Q: The target is a KTSC domain protein from Leptospira: MLIKTEFSAVDRTLERHFVTSPLIKAIGYDTETRTLEIEFHTDEILTYREISFDVYVTFMAAPSKAEFWQLYIK

The starting binder is a nanobody, numbered sequentially: QVQLQESGGGLVQAGGSLRLSCAASAADFSIYPMGWYRQAPGKERAAAAAALNNGETLAADSVKGRFTISRDNAKNTVYLQMNSLKPEDTAVYYCAAIDWRRPGLRYWGQGTQVTVSS

Co-folded model of the target and the binder:
């Protein structure tokens, strides 16, 4: 499957990757700023700071993105 | 339960290349996301790259395009190909196995020193 990403209008530093989830549309991470972005199917984007690369990697590997978000991110 | 041993570090000139290897002792290596981390003098250990168990790879912005992580599940081995090395890449490089069920739980190797001279 081709992954289509959109850059933020503010700058082009954070690319989001589509995921399979009924709630979450795409997830992006910037390792230098330790910033996680979550785009929901509603087009709302939430930004989380102080997120380690480990948490991001584990998030991307989780079977349920919505459950992981609720338990470990939110 | 997972033991990791890094190799391939050393002294290299700026612009040069190195390939790090990480041998894993684990019965179920293929289920672990694997990562390479580095710790420069006086700095916190920071993630450089990860290879997910589904074949996807992730890389820190500072090394994107220069470092390539790969894994060989048949050999229980993870590699980090480091190209276009800069003095800022000087660090101890650590291999890690990550347990997705416990996001803070990692199995660490002992580390291998990479020194990039200008």
């Amino acid at each position: 499957m081709l992954i289509k990403t959109e850059f933020s209008a503010v700058d082009r530093t954070l690319e989001r990757h589509f995921v399979t989830s009924p709630l979450i549309k795409a997830i992006g991470y910037d390792t230098e700023t330790r910033t996680l972005e979550i785009e929901f199917h509603t087009d709302e984007i939430l930004t989380y700071r102080e997120i380690s690369f480990d948490v991001y990697v584990t998030f991307m590997a989780a079977p349920s993105k919505a459950e992981f978000w609720q338990l470990y991110i939110k | 339960q997972v033991q990791l041993q890094e190799s391939g570090g050393g002294l290299v000139q700026a612009g040069g290349s190195l390939r790090l290897s990480c041998a894993a002792s684990a019965a179920d290596f293929s289920i672990y996301p694997m990562g390479w981390y580095r710790q420069a003098p006086g700095k916190e250990r920071a993630a450089a790259a990860a290879a997910l168990n589904n074949g996807e790879t992730l890389a820190a912005d500072s090394v994107k395009g220069r470092f390539t992580i790969s894994r060989d599940n048949a050999k229980n081995t993870v590699y980090l190909q480091m190209n276009s090395l800069k003095p800022e890449d000087t660090a101890v490089y650590y291999c890690a196995a990550i347990d997705w069920r416990r996001p803070g739980l990692r199995y660490w190797g002992q580390g291998t020193q990479v020194t990039v001279s200008s």

How does it sit?

A: It covers a mostly helical patch. Its CDR2 residue Leu58 rests against target Phe53, Tyr56, Val57 and Met60. In CDR3, Pro103 meets target Thr58, Phe68 and Tyr72, and Arg106 forms a salt bridge with target Asp54. All structures and binding effects here are computed predictions, not experimental findings.

Q: Would the binder bind better or worse after Arg102Pro?

A: Neither, it should be similar. Proline reaches target Tyr72 where arginine had no stable partner, but the starting design remains the current lead.

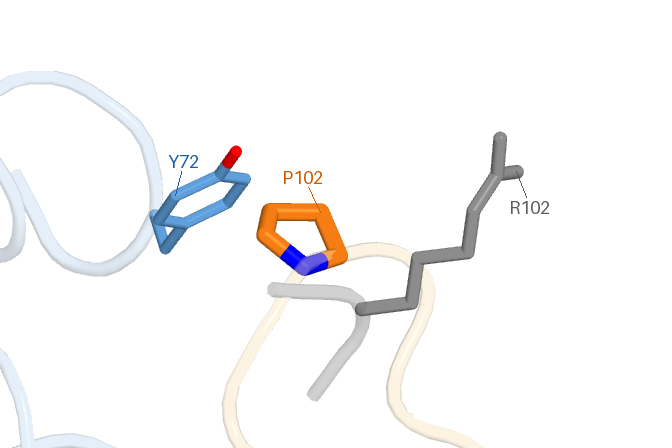
Arg102Pro beside target Tyr72, with old side chains gray, new ones orange and target residues blue. Here and below, any dashes link polar atoms that lie close in one sampled model; some don't hold up in repeat predictions, and the text doesn't count them.

Q: Does Asn53Phe with Leu58Gly improve predicted binding?

A: No, it makes it far worse, with no reliable placement. Binder Asn53 had no lasting contact, so losing leucine's hydrophobic bulk is the likelier cause, though neither swap is isolated.

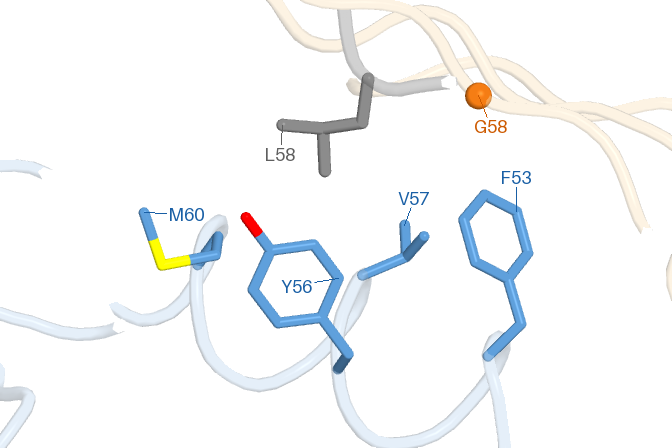
Leu58Gly with target Phe53, Tyr56, Val57 and Met60.

Q: Is the Pro33Asn mutant predicted to be the better binder?

A: No, predicted worse, and its position is uncertain. This CDR1 proline lay against target Ala61; polar, more flexible asparagine may suit that nonpolar spot poorly.

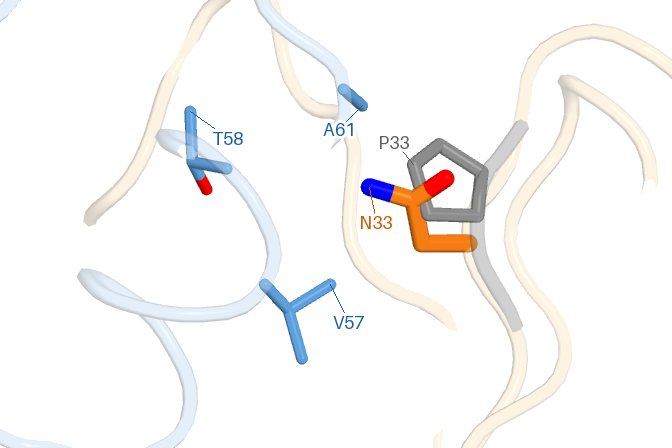
Pro33Asn with target Val57, Thr58 and Ala61.

Q: Would Arg101Ala help or hurt?

A: Neither, binding should be similar. The arginine only grazed target Tyr72, so alanine apparently gives up little. It is not kept.

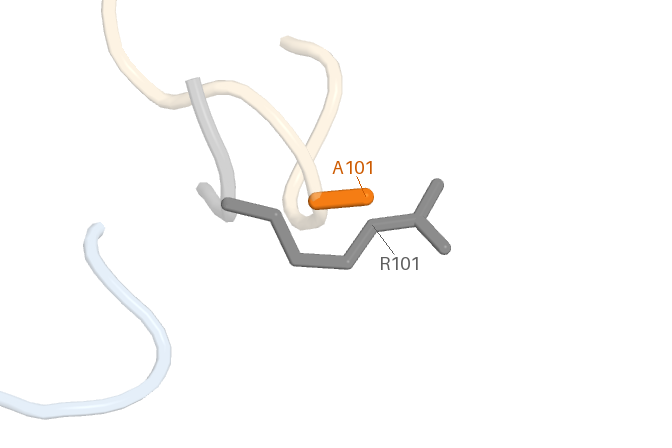
Arg101Ala, with the old binder overlaid on the new pose and no target residue near enough to draw.

Q: Do Leu58Met, Ile98Glu and Pro103Ile improve binding?

A: No, the prediction is far worse, with no dependable arrangement. Two well-packed residues change, and a charge replaces the isoleucine skimming target Val57 and Thr58. Any of these could be responsible.

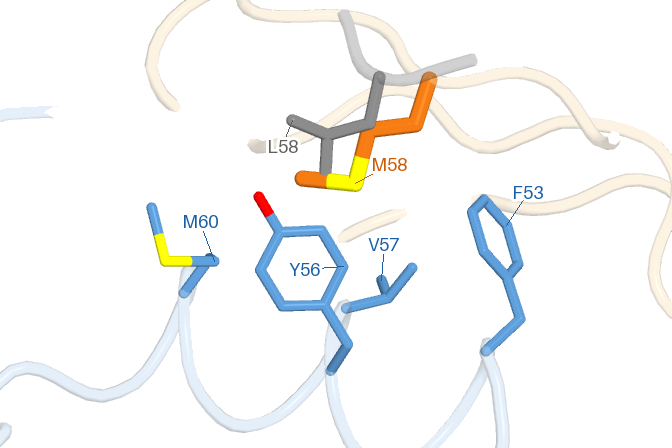
Leu58Met with target Phe53, Tyr56, Val57 and Met60.

Q: Is Leu52Tyr predicted to bind better?

A: No, predicted comparable. Tyrosine retains leucine's contact with target Met60, adds Ala61 and hydrogen-bonds to the Val57 backbone. Those additions bring no clear gain, and the lead stands.

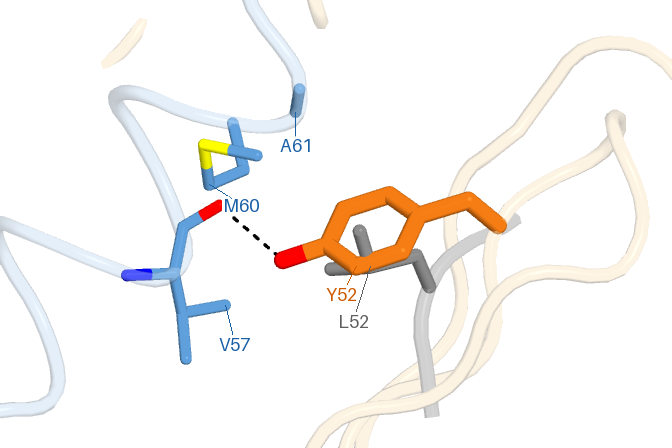
Leu52Tyr with target Val57, Met60 and Ala61.

Q: Would binding be better or worse after Ile31Ser and Trp100Tyr?

A: Better, by prediction, making this the current lead. Binder position 31 has no steady partner either way. Tyrosine keeps target Pro63 but loses Ala62, while binder Ala47 gains target Asp54. These contacts do not clearly explain the improvement.

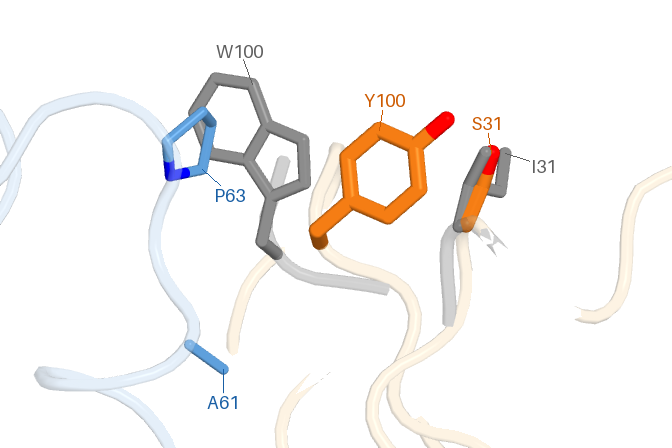
Trp100Tyr and Ile31Ser near target Ala61 and Pro63, with the old binder overlaid on the new pose.

Q: Do Leu58Tyr, Pro103Tyr and Arg106Tyr improve binding?

A: No, predicted binding is far worse, and the placement is unreliable. The larger rings may crowd sites that leucine and proline filled, and tyrosine cannot reproduce arginine's salt bridge to target Asp54.

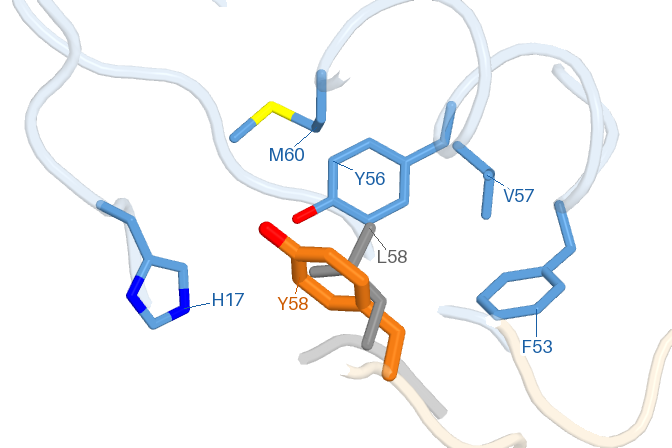
Leu58Tyr with target His17, Phe53, Tyr56, Val57 and Met60.

Q: Is the mutant with Pro33Leu, Ala59Trp and Arg106Tyr predicted to be better?

A: No, predicted far worse, without a trustworthy pose. The same salt bridge is removed, proline's contact with target Ala61 is disturbed, and tryptophan may be too big where alanine brushed target Thr31 and Phe53.

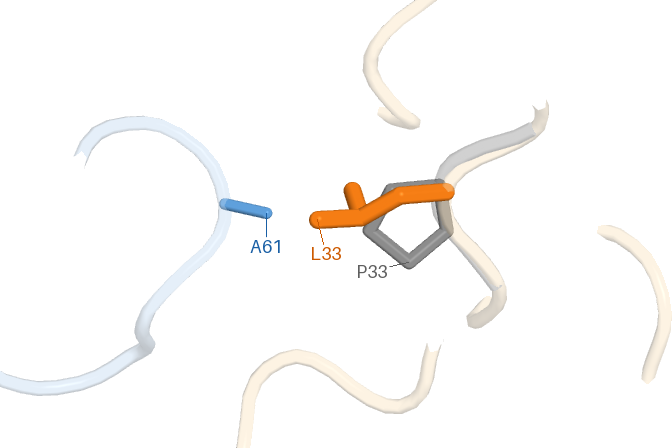
Pro33Leu near target Ala61, with the mutant overlaid on the earlier pose.

Q: Would Ile98Glu, Tyr100Gly and Gly104Thr help or hurt?

A: Hurt badly, the prediction suggests, leaving the docking uncertain. The ring against target Pro63 disappears, threonine may constrain CDR3, and glutamate might be repelled by target Asp54. Their effects cannot be separated.

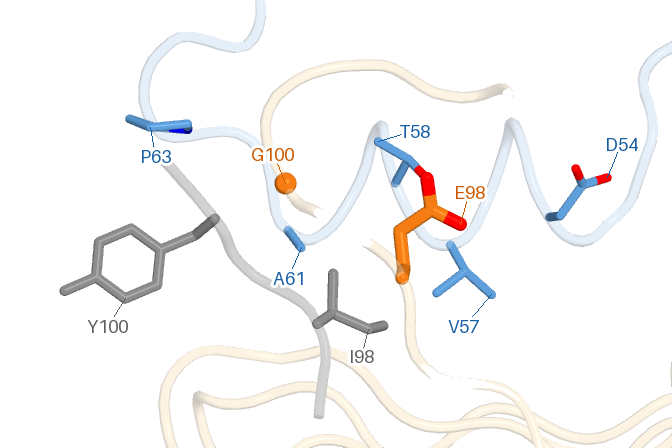
Tyr100Gly and Ile98Glu with target Asp54, Val57, Thr58, Ala61 and Pro63.

Q: Do Leu58Phe and Ile98Met improve binding?

A: Yes, in the prediction, and both enter the current lead. Phenylalanine holds target Phe53, Tyr56 and Met60, though not Val57. Flexible methionine settles against target Asp54 and Val57, which isoleucine hardly reached. Better packing plausibly outweighs binder Tyr37's lost hydrogen bond to target Asp54.

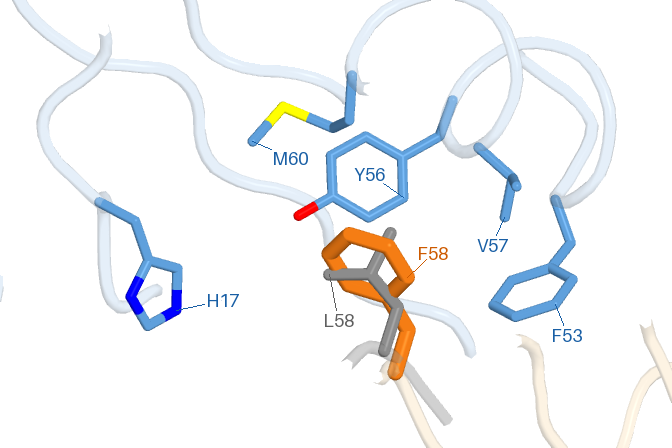
Leu58Phe with target His17, Phe53, Tyr56, Val57 and Met60.

Q: Is Phe58Leu predicted to be the better binder?

A: No, predicted worse. Leucine touches target Tyr56 and Val57 but loses Phe53 and Met60. This isolates a benefit from phenylalanine alongside binder Met98, probably because its ring spans the patch better.

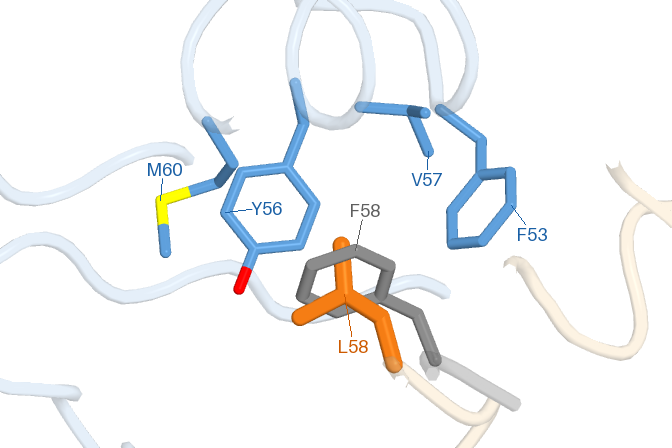
Phe58Leu with target Phe53, Tyr56, Val57 and Met60.

Q: Would binding be better or worse after Leu52Thr, Phe58His and Tyr100Met?

A: Better, as modelled, so all three join the current lead. Histidine preserves the ring contacts and adds a hydrogen bond to target Tyr56. Threonine keeps target Ala61 but releases Met60. Methionine lies along target Thr58, Ala61 and Ala62, leaving Pro63. No single swap can take the credit.

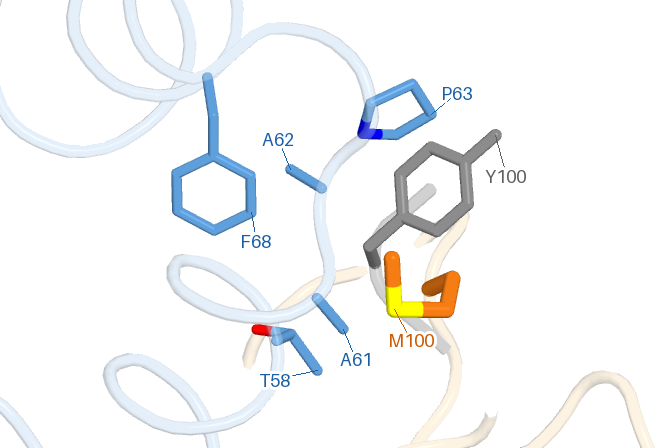
Tyr100Met with target Thr58, Ala61, Ala62, Pro63 and Phe68.

Q: Does Arg102Pro improve binding in this background?

A: Yes, predicted binding improves, and it is carried forward. Proline again meets target Tyr72, while binder His58 gains target Val57 and binder Met98 gains target Thr58, although some Asp54 contacts go. The swap was neutral earlier, so loop stiffening may pay only with suitable neighbors.

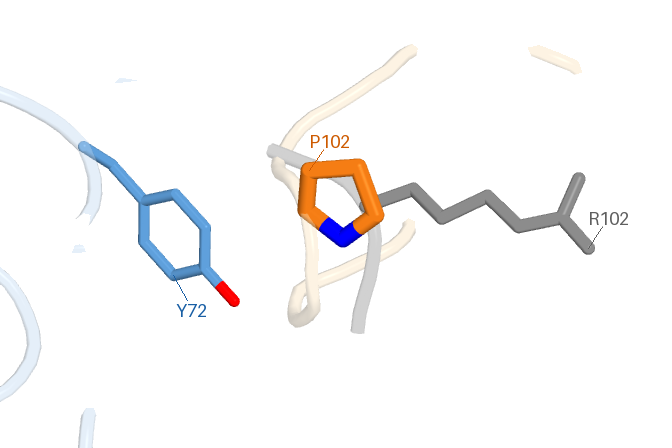
Arg102Pro beside target Tyr72.

Q: Is Thr52Leu with Met100Arg predicted to be better?

A: No, predicted far worse, and the binder shifts. Leucine trades target Ala61 for Met60. Arginine touches target Pro63 and hydrogen-bonds to the Ala61 backbone, but methionine's packing is lost. Earlier leads had Leu52, which makes arginine the stronger suspect.

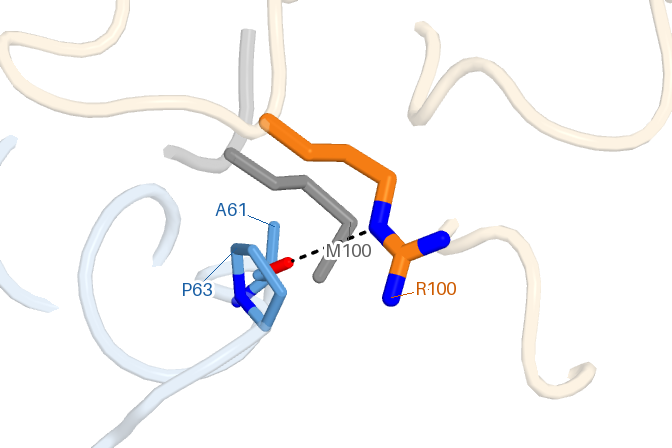
Met100Arg near target Ala61 and Pro63, with the old binder overlaid on the new pose.

Q: Would Glu56Leu, Ala59Ser and Met100Asn help or hurt?

A: Hurt, and the predicted drop is large. The first two alter only glancing contacts. Short, polar asparagine keeps target Thr58 but misses Ala61 and Ala62, and binder His58 loses target Val57 and Met60. Reduced hydrophobic coverage is a plausible cause.

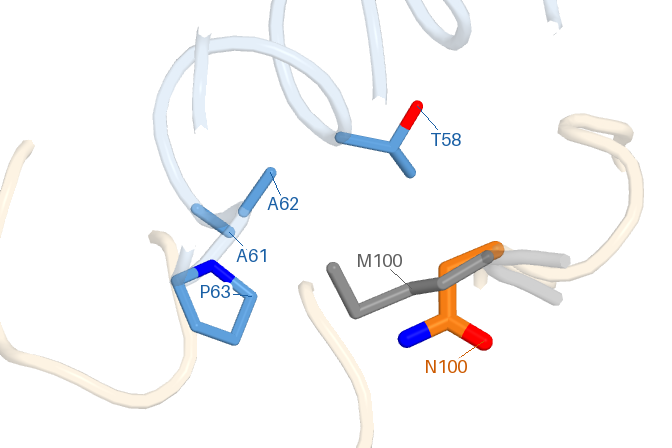
Met100Asn with target Thr58, Ala61, Ala62 and Pro63.

Q: Do His58Ile, Asp99Leu and Gly104Arg improve binding?

A: No, they are predicted to be roughly neutral, and the lead stays. Isoleucine loses target Met60 and the Tyr56 hydrogen bond, while position 99 remains marginal. Arginine adds packing against target Val55 and backbone hydrogen bonds involving Asp54 and Tyr72. Gains and losses may cancel.

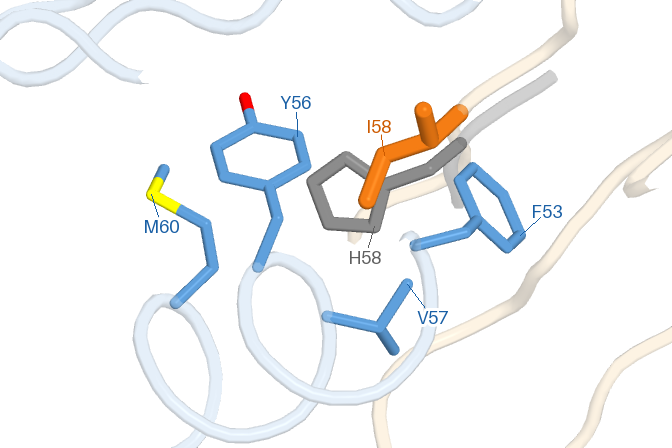
His58Ile with target Phe53, Tyr56, Val57 and Met60.

Q: Is Asn53Leu with Leu105Asn predicted to be better?

A: No, predicted far worse, with no convincing placement. Binder Leu105 leaned on target Asp54, and binder Asn53 skimmed target Ala61. Lost packing or an altered CDR2 shape could explain it.

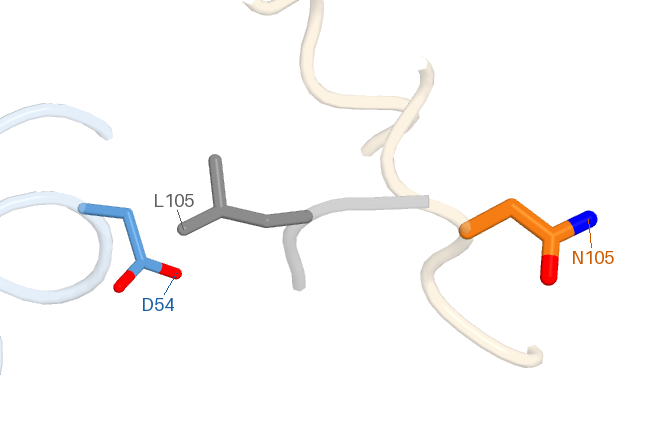
Leu105Asn near target Asp54, with the mutant overlaid on the earlier pose.

Q: Which design comes out best?

A: The one carrying Ile31Ser, Leu52Thr, Leu58His, Ile98Met, Trp100Met and Arg102Pro. It has a confidently modelled interface and is predicted to bind far better than the start: QVQLQESGGGLVQAGGSLRLSCAASAADFSSYPMGWYRQAPGKERAAAAAATNNGETHAADSVKGRFTISRDNAKNTVYLQMNSLKPEDTAVYYCAAMDMRPPGLRYWGQGTQVTVSS

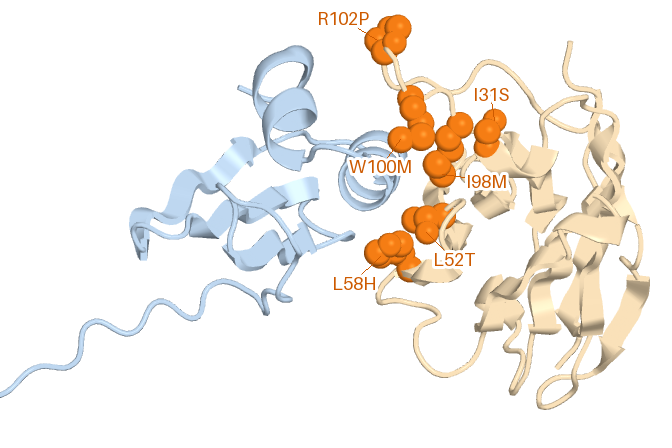
The final complex, with target pale blue, binder pale orange and changed side chains as orange spheres.

Q: What does this target want from a binder?

A: The predictions favor close, largely nonpolar coverage of its helical face. Binder position 58 suits a ring across target Phe53, Tyr56 and Met60, with histidine also hydrogen-bonding to Tyr56. Flexible methionines at 98 and 100 cover the target from Asp54 to Ala62. Prolines at 102 and 103 sit against target Tyr72, the latter also reaching Val55 and Phe68.

They also favor keeping binder Pro33 and, less certainly, Asn53, Leu105 and Arg106. Avoid glycine at 58, glutamate at 98, glycine, asparagine or arginine at 100, and larger residues at 103, remembering that these fared poorly only in combination with other swaps. Extra hydrogen bonds alone do not assure better predicted binding.